The binder covered a pocket lined with aromatic side chains on a bacterial peptidyl-prolyl cis-trans isomerase, together with a glycine-rich loop and a short charged helix at its rim. The binder was an antibody Fv, and its residues were numbered sequentially along each chain. All structures were computed, and the effect of each sequence change was inferred from a predicted interface, not measured.

Target sequence: MPAITTDSGLKYEDLTEGAGDEATKGANVVVHYTGWLTDGQKFDSSKDRNEPFSFPLGAGHVIRGWDEGVQGMKVGGVRKLTIPPELGYGVRGAGGVIPPNATLVFEVELLGI

Starting design: VH: QVQLVQSGAEVKKPGSSVKVSCKASGGSLRRYYISWVRQAPGQGLEWMGWIIPVLGKTNYAQKFQGRVIITADESSNTAYMELNSLKSEDTAVYYCAKMPKIIFPGKPALWKPEEVIWGQGTMVTVSS VL: DIVLTQTPLSLPVSLGDQASISCRSSQSLLDDYGYADLHWYLQKPGQSPKLLIYKASNRFSGVPDRFSGSGSGTDFTLKISRVEAEDLGVYFCSQNDYAFVQTFGAGTKLELK

Here is the predicted structure of the unmutated complex.
């Protein structure tokens, strides 16, 4: 599946297209994810703990790149997100783990709605 | 309910090392910042560093860089703080504290104060 | 590095007095969402610190309403409307920056005259 860059600068690529229900703004979605820095350093994964992550989509509970990038995924799908800093944690970074001005790479698997 | 139980008091000679353990029960340390803070007698609190066990990532206060090693053993649900080249000024109570869970698609404003738990403290006395 | 300056360092009181403790930060503690990452702890002799106030003004569960926190940016205040015997001890302000580096004020000893 080819990578797409949206008007916001978000880049996404469907690695697997799901066949189930579509994630839309307002849904409570359940995902597995893994996140890396652009040098390949992993900073978090829900798969490593076997504990799916659930959040209300489009509600500002996650970084903007996620609120945009998870919309339109279908259950069973896997999407790679490449998130510029302005859609991530910006100039400050986060938690002593995400450096300032970091581009983030996520693989997100939509498990359910 | 999570509890942090630290190892017992220790008496050490200058120049030696100490390794304090911090074992969790009632919940995993795996995805939390595990912070180490010390308090010399009659003094304030001084942050030493933290570890995120699942990542193996550490961050050390500059004052302790090169002398402190913070580790975690996920199988025993235990964090450790080792302080080397002990001096009499290192006499203190050493605390571990579980700090909020990491979730990196999440925004920092979702910090949960109920996740903050302190151990009971470990007295380390450095004397000749 | 962030420095927290507490005043006073010793605060002698009679039971029933009002008490006011100041904490000043060398840098603004506001995050991107307008919350101040400034917290107050009480430490009684022989005990670990106990959280009282988080994010400048929010009482932690079980903390009596005679405790209140205020302030924003660099100047913060903890107030006790009527001091009771169980309130005696050392009060610390603390901050966790975006990298979860903790900084503590030097402490204010609340003690009987």
């Amino acid at each position: 599946m080819p990578a797409i860059t949206t008007d916001s600068g978000l880049k996404y690529e469907d690695l697997t297209e799901g066949a189930g229900d579509e994630a839309t703004k307002g849904a409570n979605v359940v995902v597995h994810y893994t996140g890396w820095l652009t040098d390949g350093q992993k900073f978090d994964s829900s798969k490593d703990r076997n504990e799916p992550f659930s959040f209300p989509l489009g509600a500002g509970h996650v970084i903007r790149g996620w609120d945009e990038g998870v919309q339109g995924m279908k259950v069973g799908g896997v999407r790679k997100l490449t998130i510029p800093p302005e859609l991530g944690y910006g100039v400050r970074g986060a938690g002593g783990v995400i450096p300032p001005n970091a581009t983030l790479v996520f693989e997100v698997e939509l498990l359910g709605i | 309910q999570v509890q942090l139980v630290q190892s017992g008091a220790e008496v050490k000679k200058p120049g030696s090392s100490v390794k304090v353990s911090c074992k969790a029960s009632g919940g995993s340390l795996r995805r939390y910042y595990i912070s180490w803070v010390r308090q010399a007698p009659g003094q304030g609190l001084e942050w030493m560093g933290w570890i995120i066990p699942v990542l193996g990532k550490t961050n050390y206060a500059q004052k302790f860089q090169g002398r402190v090693i913070i580790t975690a053993d996920e199988s025993s649900n235990t964090a450790y703080m080792e302080l080397n080249s002990l001096k009499s000024e290192d006499t203190a109570v050493y605390y571990c504290a579980k700090m909020p869970k990491i979730i990196f698609p999440g925004k920092p404003a979702l910090w949960k104060p109920e996740e903050v738990i302190w151990g009971q403290g470990t007295m380390v006395t450095v004397s000749s | 590095d962030i420095v927290l300056t507490q005043t006073p360092l010793s605060l002698p009181v009679s039971l029933g007095d009002q008490a006011s403790i100041s904490c000043r930060s060398s840098q603004s503690l506001l995050d991107d969402y307008g919350y101040a990452d400034l917290h107050w702890y009480l430490q009684k002799p022989g005990q670990s610190p106990k959280l009282l106030i988080y994010k400048a003004s929010n009482r932690f569960s079980g903390v009596p309403d005679r405790f209140s926190g205020s302030g924003s940016g660099t100047d913060f205040t903890l107030k006790i409307s009527r001091v009771e015997a169980e309130d005696l001890g050392v009060y610390f302000c603390s901050q966790n920056d975006y990298a979860f580096v903790q900084t503590f004020g030097a402490g204010t000893k609340l003690e009987l005259k």

In the starting model, the heavy-chain CDR-H3 loop reached into the pocket. Its Phe104 lay against target Phe43, Tyr89, Val97 and Ile98, among others, and its backbone formed hydrogen bonds with target Asp44, His61, Ile63 and Tyr89. CDR-H2 and CDR-L3 met the target loop running from Arg92 to Val97, while CDR-H1 faced target Arg49.

With heavy-chain P105F, the binder was predicted to hold the target far less firmly. Pro105 had rested against target Tyr33, Phe53 and Trp66, with a backbone hydrogen bond to Ile63. The variant yielded no reliable pose, so its contacts could not be examined, but a phenyl ring was plausibly too bulky for a site that had held the compact proline ring. The starting design remained the running best.

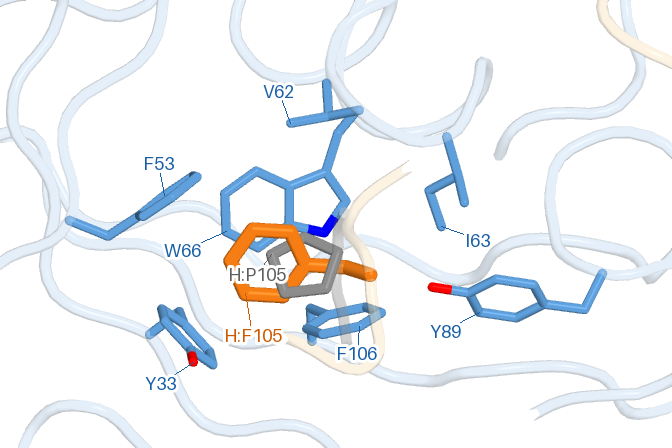
Heavy-chain P105F is shown near target Tyr33, Phe53 and Trp66, with the old side chain in gray, the new one in orange and target residues in blue. Here and below, any dashes link polar atoms that lie close in one sampled model; the text counts only contacts that most of the models share.

Heavy-chain R31K and light-chain D31E, evaluated together, neither helped nor hurt predicted binding. Like the arginine, heavy-chain Lys31 lay against target Arg49, and it remained positively charged, although the close approach of like charges was no longer seen. Light-chain position 31 made no stable contact with either side chain. Elsewhere, heavy-chain Ala109 reached target His61, while heavy-chain Tyr33 and Leu55 lost touch with the glycine-rich loop. Neither swap was kept.

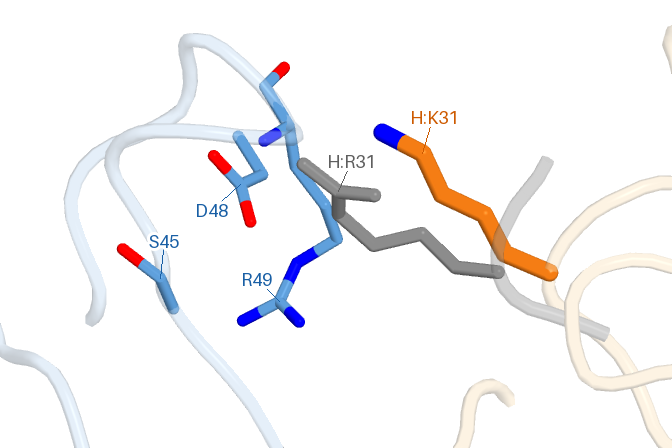
Heavy-chain R31K is shown beside target Ser45, Asp48 and Arg49.

The computed outcome for heavy-chain P105I, relative to the running best, was a loss. Isoleucine preserved the proline's contacts, reached target Phe106 and added a backbone hydrogen bond to target Tyr89. However, heavy-chain Ile103 parted from target Phe53, and heavy-chain Phe104 from Gly95. The larger, branched residue may have fitted only by displacing its neighbours, and proline was retained.

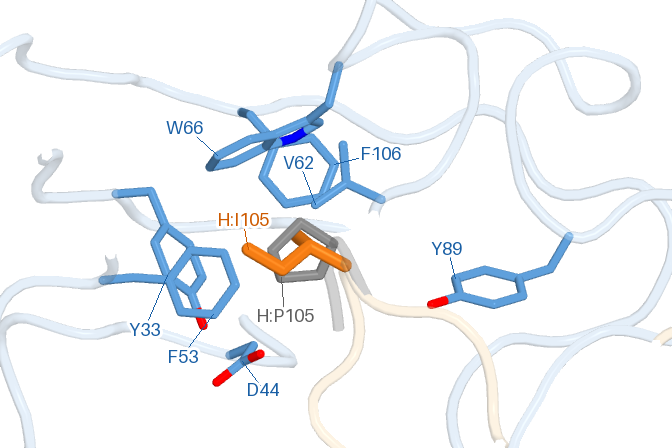
Heavy-chain P105I is shown among target Tyr33, Phe53, Trp66, Tyr89 and Phe106.

With heavy-chain V54I, the modelled binder held the target more firmly. Neither valine nor isoleucine made a stable target contact from this CDR-H2 position, so the contacts did not explain the improvement. The variant became the running best.

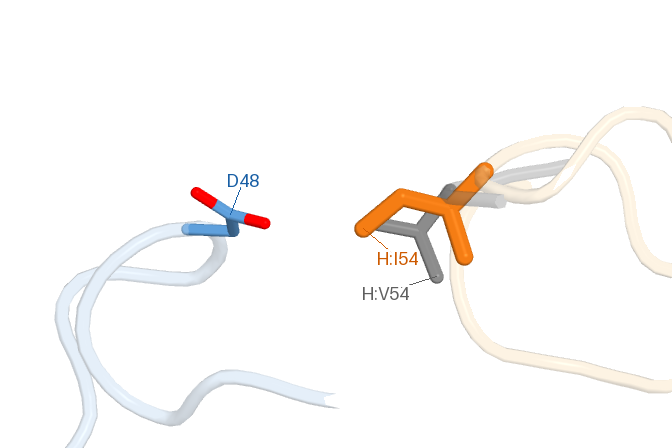
Heavy-chain V54I is shown with target Asp48.

Combining heavy-chain K57S with light-chain A99Q hurt predicted binding severely. Lys57 had lain against target Val97, which the short serine did not reach. Ala99 had only grazed target Gly95 and Gly96, whereas glutamine pressed against Gly96 and hydrogen-bonded to the backbone of Arg92 and Gly96. Light-chain Tyr98 meanwhile lost a hydrogen bond to target Arg92. The new polar contacts evidently did not compensate, though the cost could not be assigned to either swap, and both were dropped.

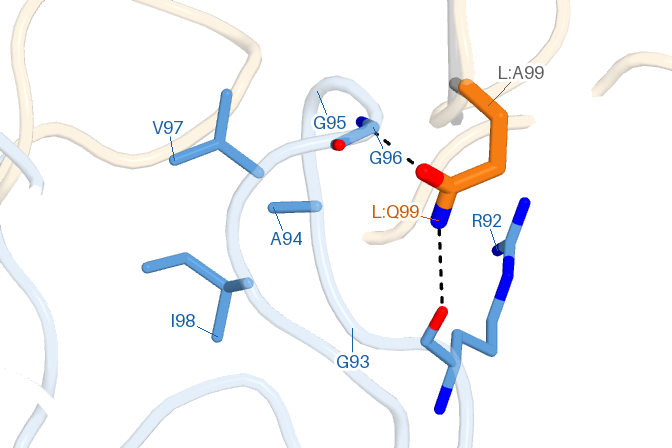
Light-chain A99Q is shown against the target loop from Arg92 to Ile98.

Against the running best, heavy-chain L55I came out as a predicted loss. Leu55 had packed against target Val97, but isoleucine made only glancing contact. Because isoleucine branches nearer the backbone, it probably placed less of its bulk where the valine lay. Leucine stayed.

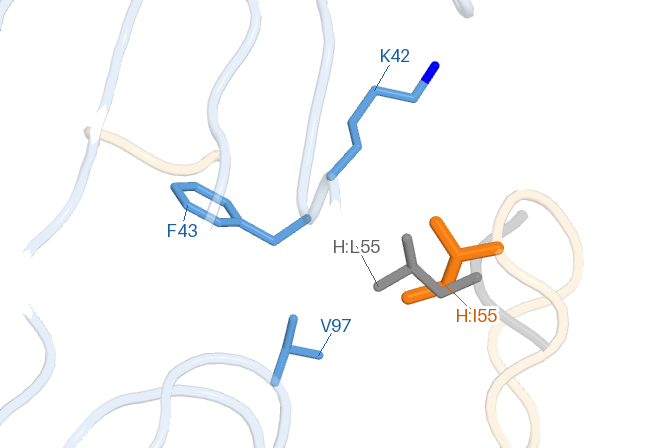
Heavy-chain L55I is shown near target Lys42, Phe43 and Val97.

With heavy-chain G106R and light-chain Y98Q, the binder was expected to hold the target about as firmly as before. Gly106 had formed a backbone hydrogen bond to target Tyr89; arginine lost it and merely brushed Phe53, His61, Val62 and Tyr89. Gln98 kept the backbone bond to target Gly95 but gave up the tyrosine's packing and hydrogen bond with Arg92. That target arginine instead formed a salt bridge with light-chain Asp32, while heavy-chain Phe104 lost its packing against target Tyr89. These changes may have offset one another, and the pair was not adopted.

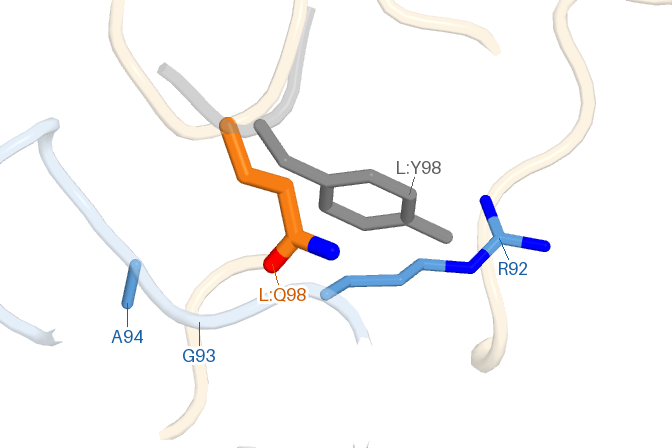
Light-chain Y98Q is shown beside target Arg92, Gly93 and Ala94.

Light-chain A99Q was then evaluated alone, and it hurt predicted binding. The glutamine only skimmed target Arg92 and Gly95, without the hydrogen bonds seen in the paired variant. A long polar side chain seemed poorly suited to this spot beside the target backbone. The steeper decline of the pair suggested that heavy-chain K57S had added a cost in that setting. Alanine was retained.

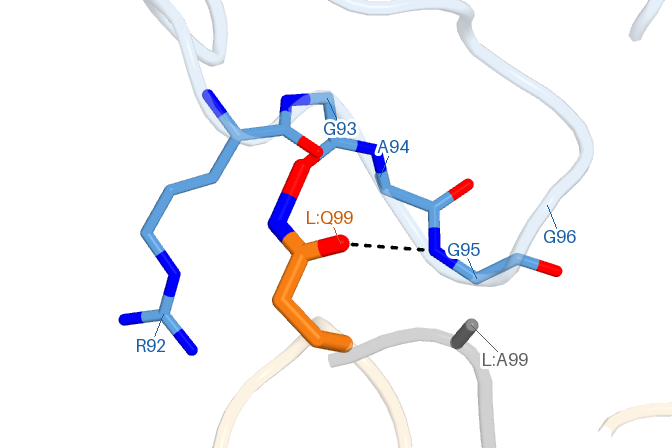
Light-chain A99Q is shown alongside the target loop from Arg92 to Gly96.

For heavy-chain R31F, the predicted outcome relative to the running best was a gain. Arg31 had placed a positive charge close to target Arg49. Phenylalanine removed that pairing and lay against both Asp48 and Arg49, and heavy-chain Lys101 also came into contact with Arg49. A flat, neutral ring can cover the faces of charged side chains without repelling them, which probably suited this helix. The swap was carried forward.

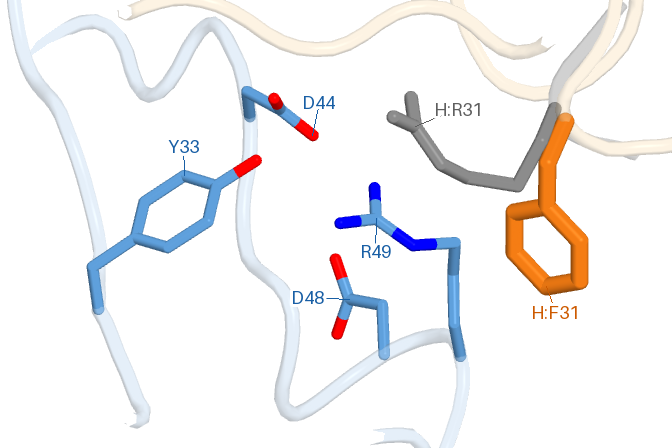
Heavy-chain R31F is shown with target Tyr33, Asp44, Asp48 and Arg49.

With heavy-chain G106R and light-chain Y98H, the binder was predicted to grip the target more firmly. Arg106 exchanged the glycine's backbone bond to target Tyr89 for packing against Phe53. His98 preserved the tyrosine's packing on target Arg92 and its backbone bond to Gly95, and it also hydrogen-bonded to the Arg92 backbone. Heavy-chain Trp111 and light-chain Phe100 reached target Ala94 and Gly95, respectively, while heavy-chain Lys57, Phe104 and Pro105 lost packing on target Val97, Tyr89 and Phe53. The contrast with the earlier glutamine pairing hinted that a ring at position 98 was useful, but the background had also changed and neither swap was isolated. Both entered the running best.

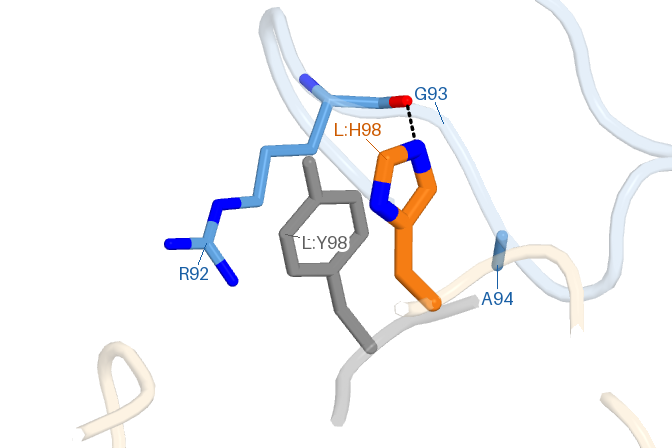
Light-chain Y98H is shown beside target Arg92, Gly93 and Ala94.

Evaluation of heavy-chain I103P showed that it hurt predicted binding. Proline touched target Tyr33 and Phe53 just as isoleucine had, but the surrounding loop contacts shifted. Heavy-chain Lys101 moved its salt bridge from target Glu51 to Asp44, and heavy-chain Lys107 and Trp111 lost packing on target His61 and Ala94. Heavy-chain Pro105 regained target Phe53, and Arg106 formed a backbone bond to target Tyr89. Proline's restricted backbone may have imposed a less favorable loop shape, and isoleucine was kept.

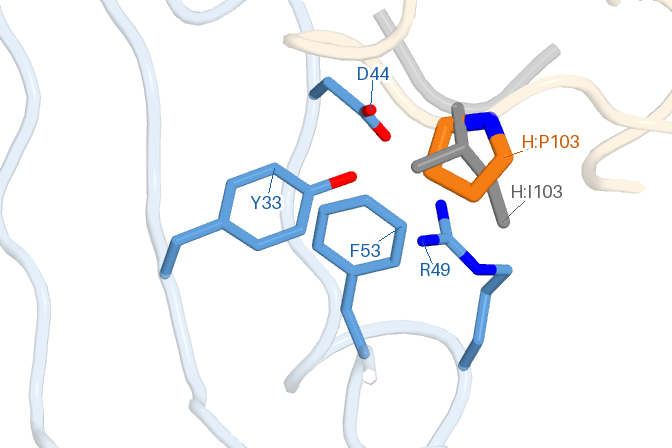
Heavy-chain I103P is shown among target Tyr33, Asp44, Arg49 and Phe53.

Compared with the running best, heavy-chain F31M was a computed loss. Methionine still touched target Arg49 but no longer covered Asp48. As both side chains were neutral, the advantage of phenylalanine probably lay in its broad, rigid ring, and it stayed in place.

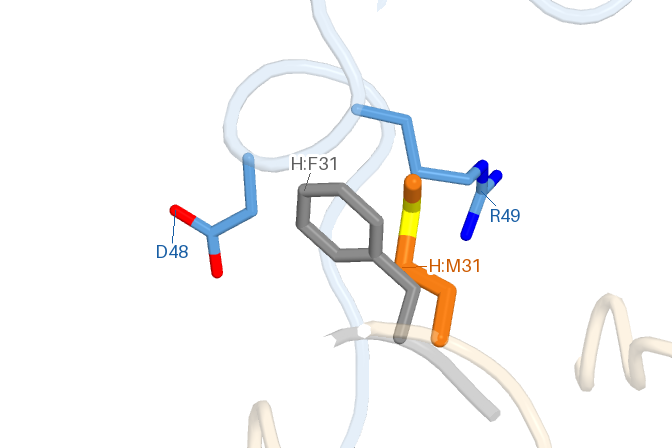
Heavy-chain F31M is shown beside target Asp48 and Arg49.

With heavy-chain P105L, the modelled hold on the target was far weaker. Leucine kept the contacts with target Tyr33, Trp66 and Phe106 and added Phe53 and Val62, but it lost the backbone hydrogen bond to Ile63. Heavy-chain Ile103, Pro108 and Trp111 also withdrew from target Tyr33, Tyr89 and Ala94, respectively. As with phenylalanine and isoleucine, hydrophobic bulk apparently could not replace the size and fixed backbone of proline, a natural occupant of this enzyme's pocket. The swap was discarded.

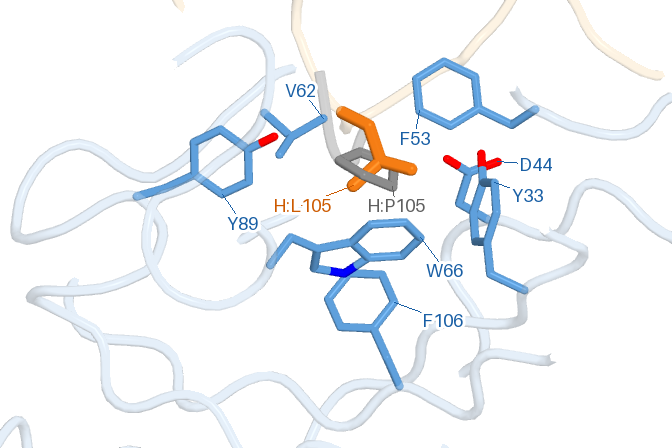
Heavy-chain P105L is shown among target Tyr33, Phe53, Val62, Trp66 and Phe106.

Heavy-chain E114A helped binding in the prediction. Neither residue made a stable target contact, and the only change at the interface was that heavy-chain Phe104 lost contact with target Ala94. The contacts thus offered no explanation, although an indirect effect on CDR-H3 was possible. This variant became the running best.

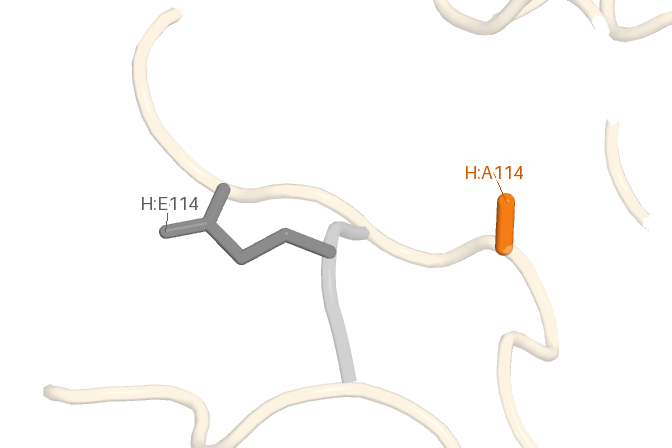
Heavy-chain E114A is shown with the old binder laid onto the new pose and no target residue close enough to be drawn.

The predicted outcome for heavy-chain L110H, set against the running best, was a loss. Both side chains lay against target His61, so the contacts did not distinguish them. The more polar histidine may have been a poorer cover for that ring, and leucine was retained.

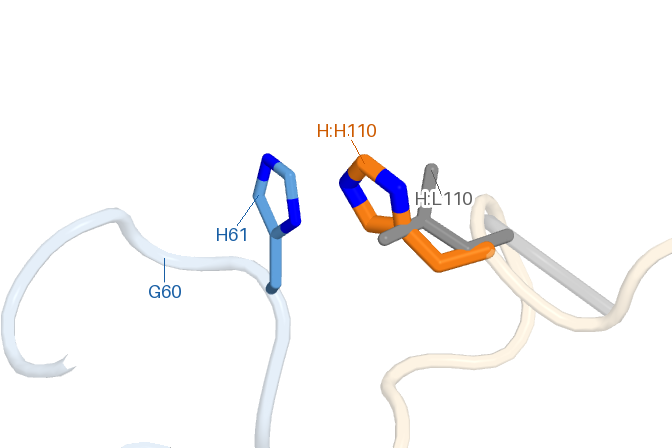
Heavy-chain L110H is shown beside target Gly60 and His61.

The best design overall carried heavy-chain R31F, V54I, G106R and E114A with light-chain Y98H. It was predicted to bind far better than the starting design, and its interface was modelled with confidence.

Final design: VH: QVQLVQSGAEVKKPGSSVKVSCKASGGSLRFYYISWVRQAPGQGLEWMGWIIPILGKTNYAQKFQGRVIITADESSNTAYMELNSLKSEDTAVYYCAKMPKIIFPRKPALWKPAEVIWGQGTMVTVSS VL: DIVLTQTPLSLPVSLGDQASISCRSSQSLLDDYGYADLHWYLQKPGQSPKLLIYKASNRFSGVPDRFSGSGSGTDFTLKISRVEAEDLGVYFCSQNDHAFVQTFGAGTKLELK

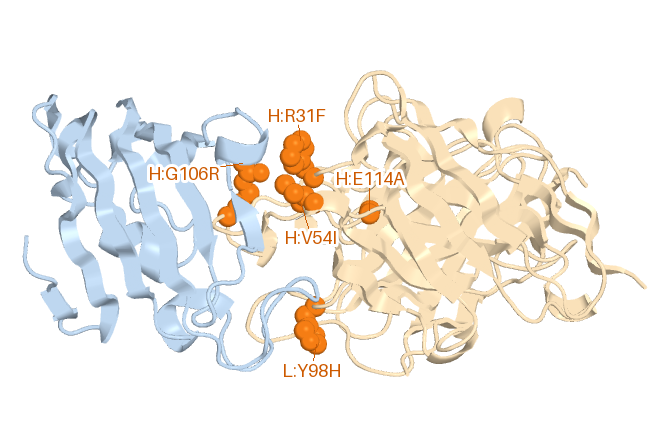
The whole final complex is shown with the target in pale blue, the binder in pale orange and the side chains that differ from the start as orange spheres.

Taken together, the predictions favored a CDR-H3 that fitted the aromatic pocket closely and kept its backbone hydrogen bonds to target Asp44, His61, Ile63 and Tyr89. Heavy-chain position 105 called for proline against target Tyr33, Trp66 and Phe106, flanked by isoleucine at 103 and by Phe104, which was never varied. At the rim, the models preferred an aromatic ring at heavy-chain 31 over target Asp48 and Arg49, and leucines at heavy-chain 55 and 110 against target Val97 and His61. Beside the glycine-rich loop they favored alanine over glutamine at light-chain 99, while light-chain His98 on target Arg92 and heavy-chain Arg106 on target Phe53 were supported only as a pair. Heavy-chain Ile54, which touched target Asp48 in the final model, and Ala114 were favored for reasons that remained unclear. The predictions argued against larger residues at heavy-chain 105, a proline at 103, and side chains that added contacts of their own while disturbing those of their neighbours.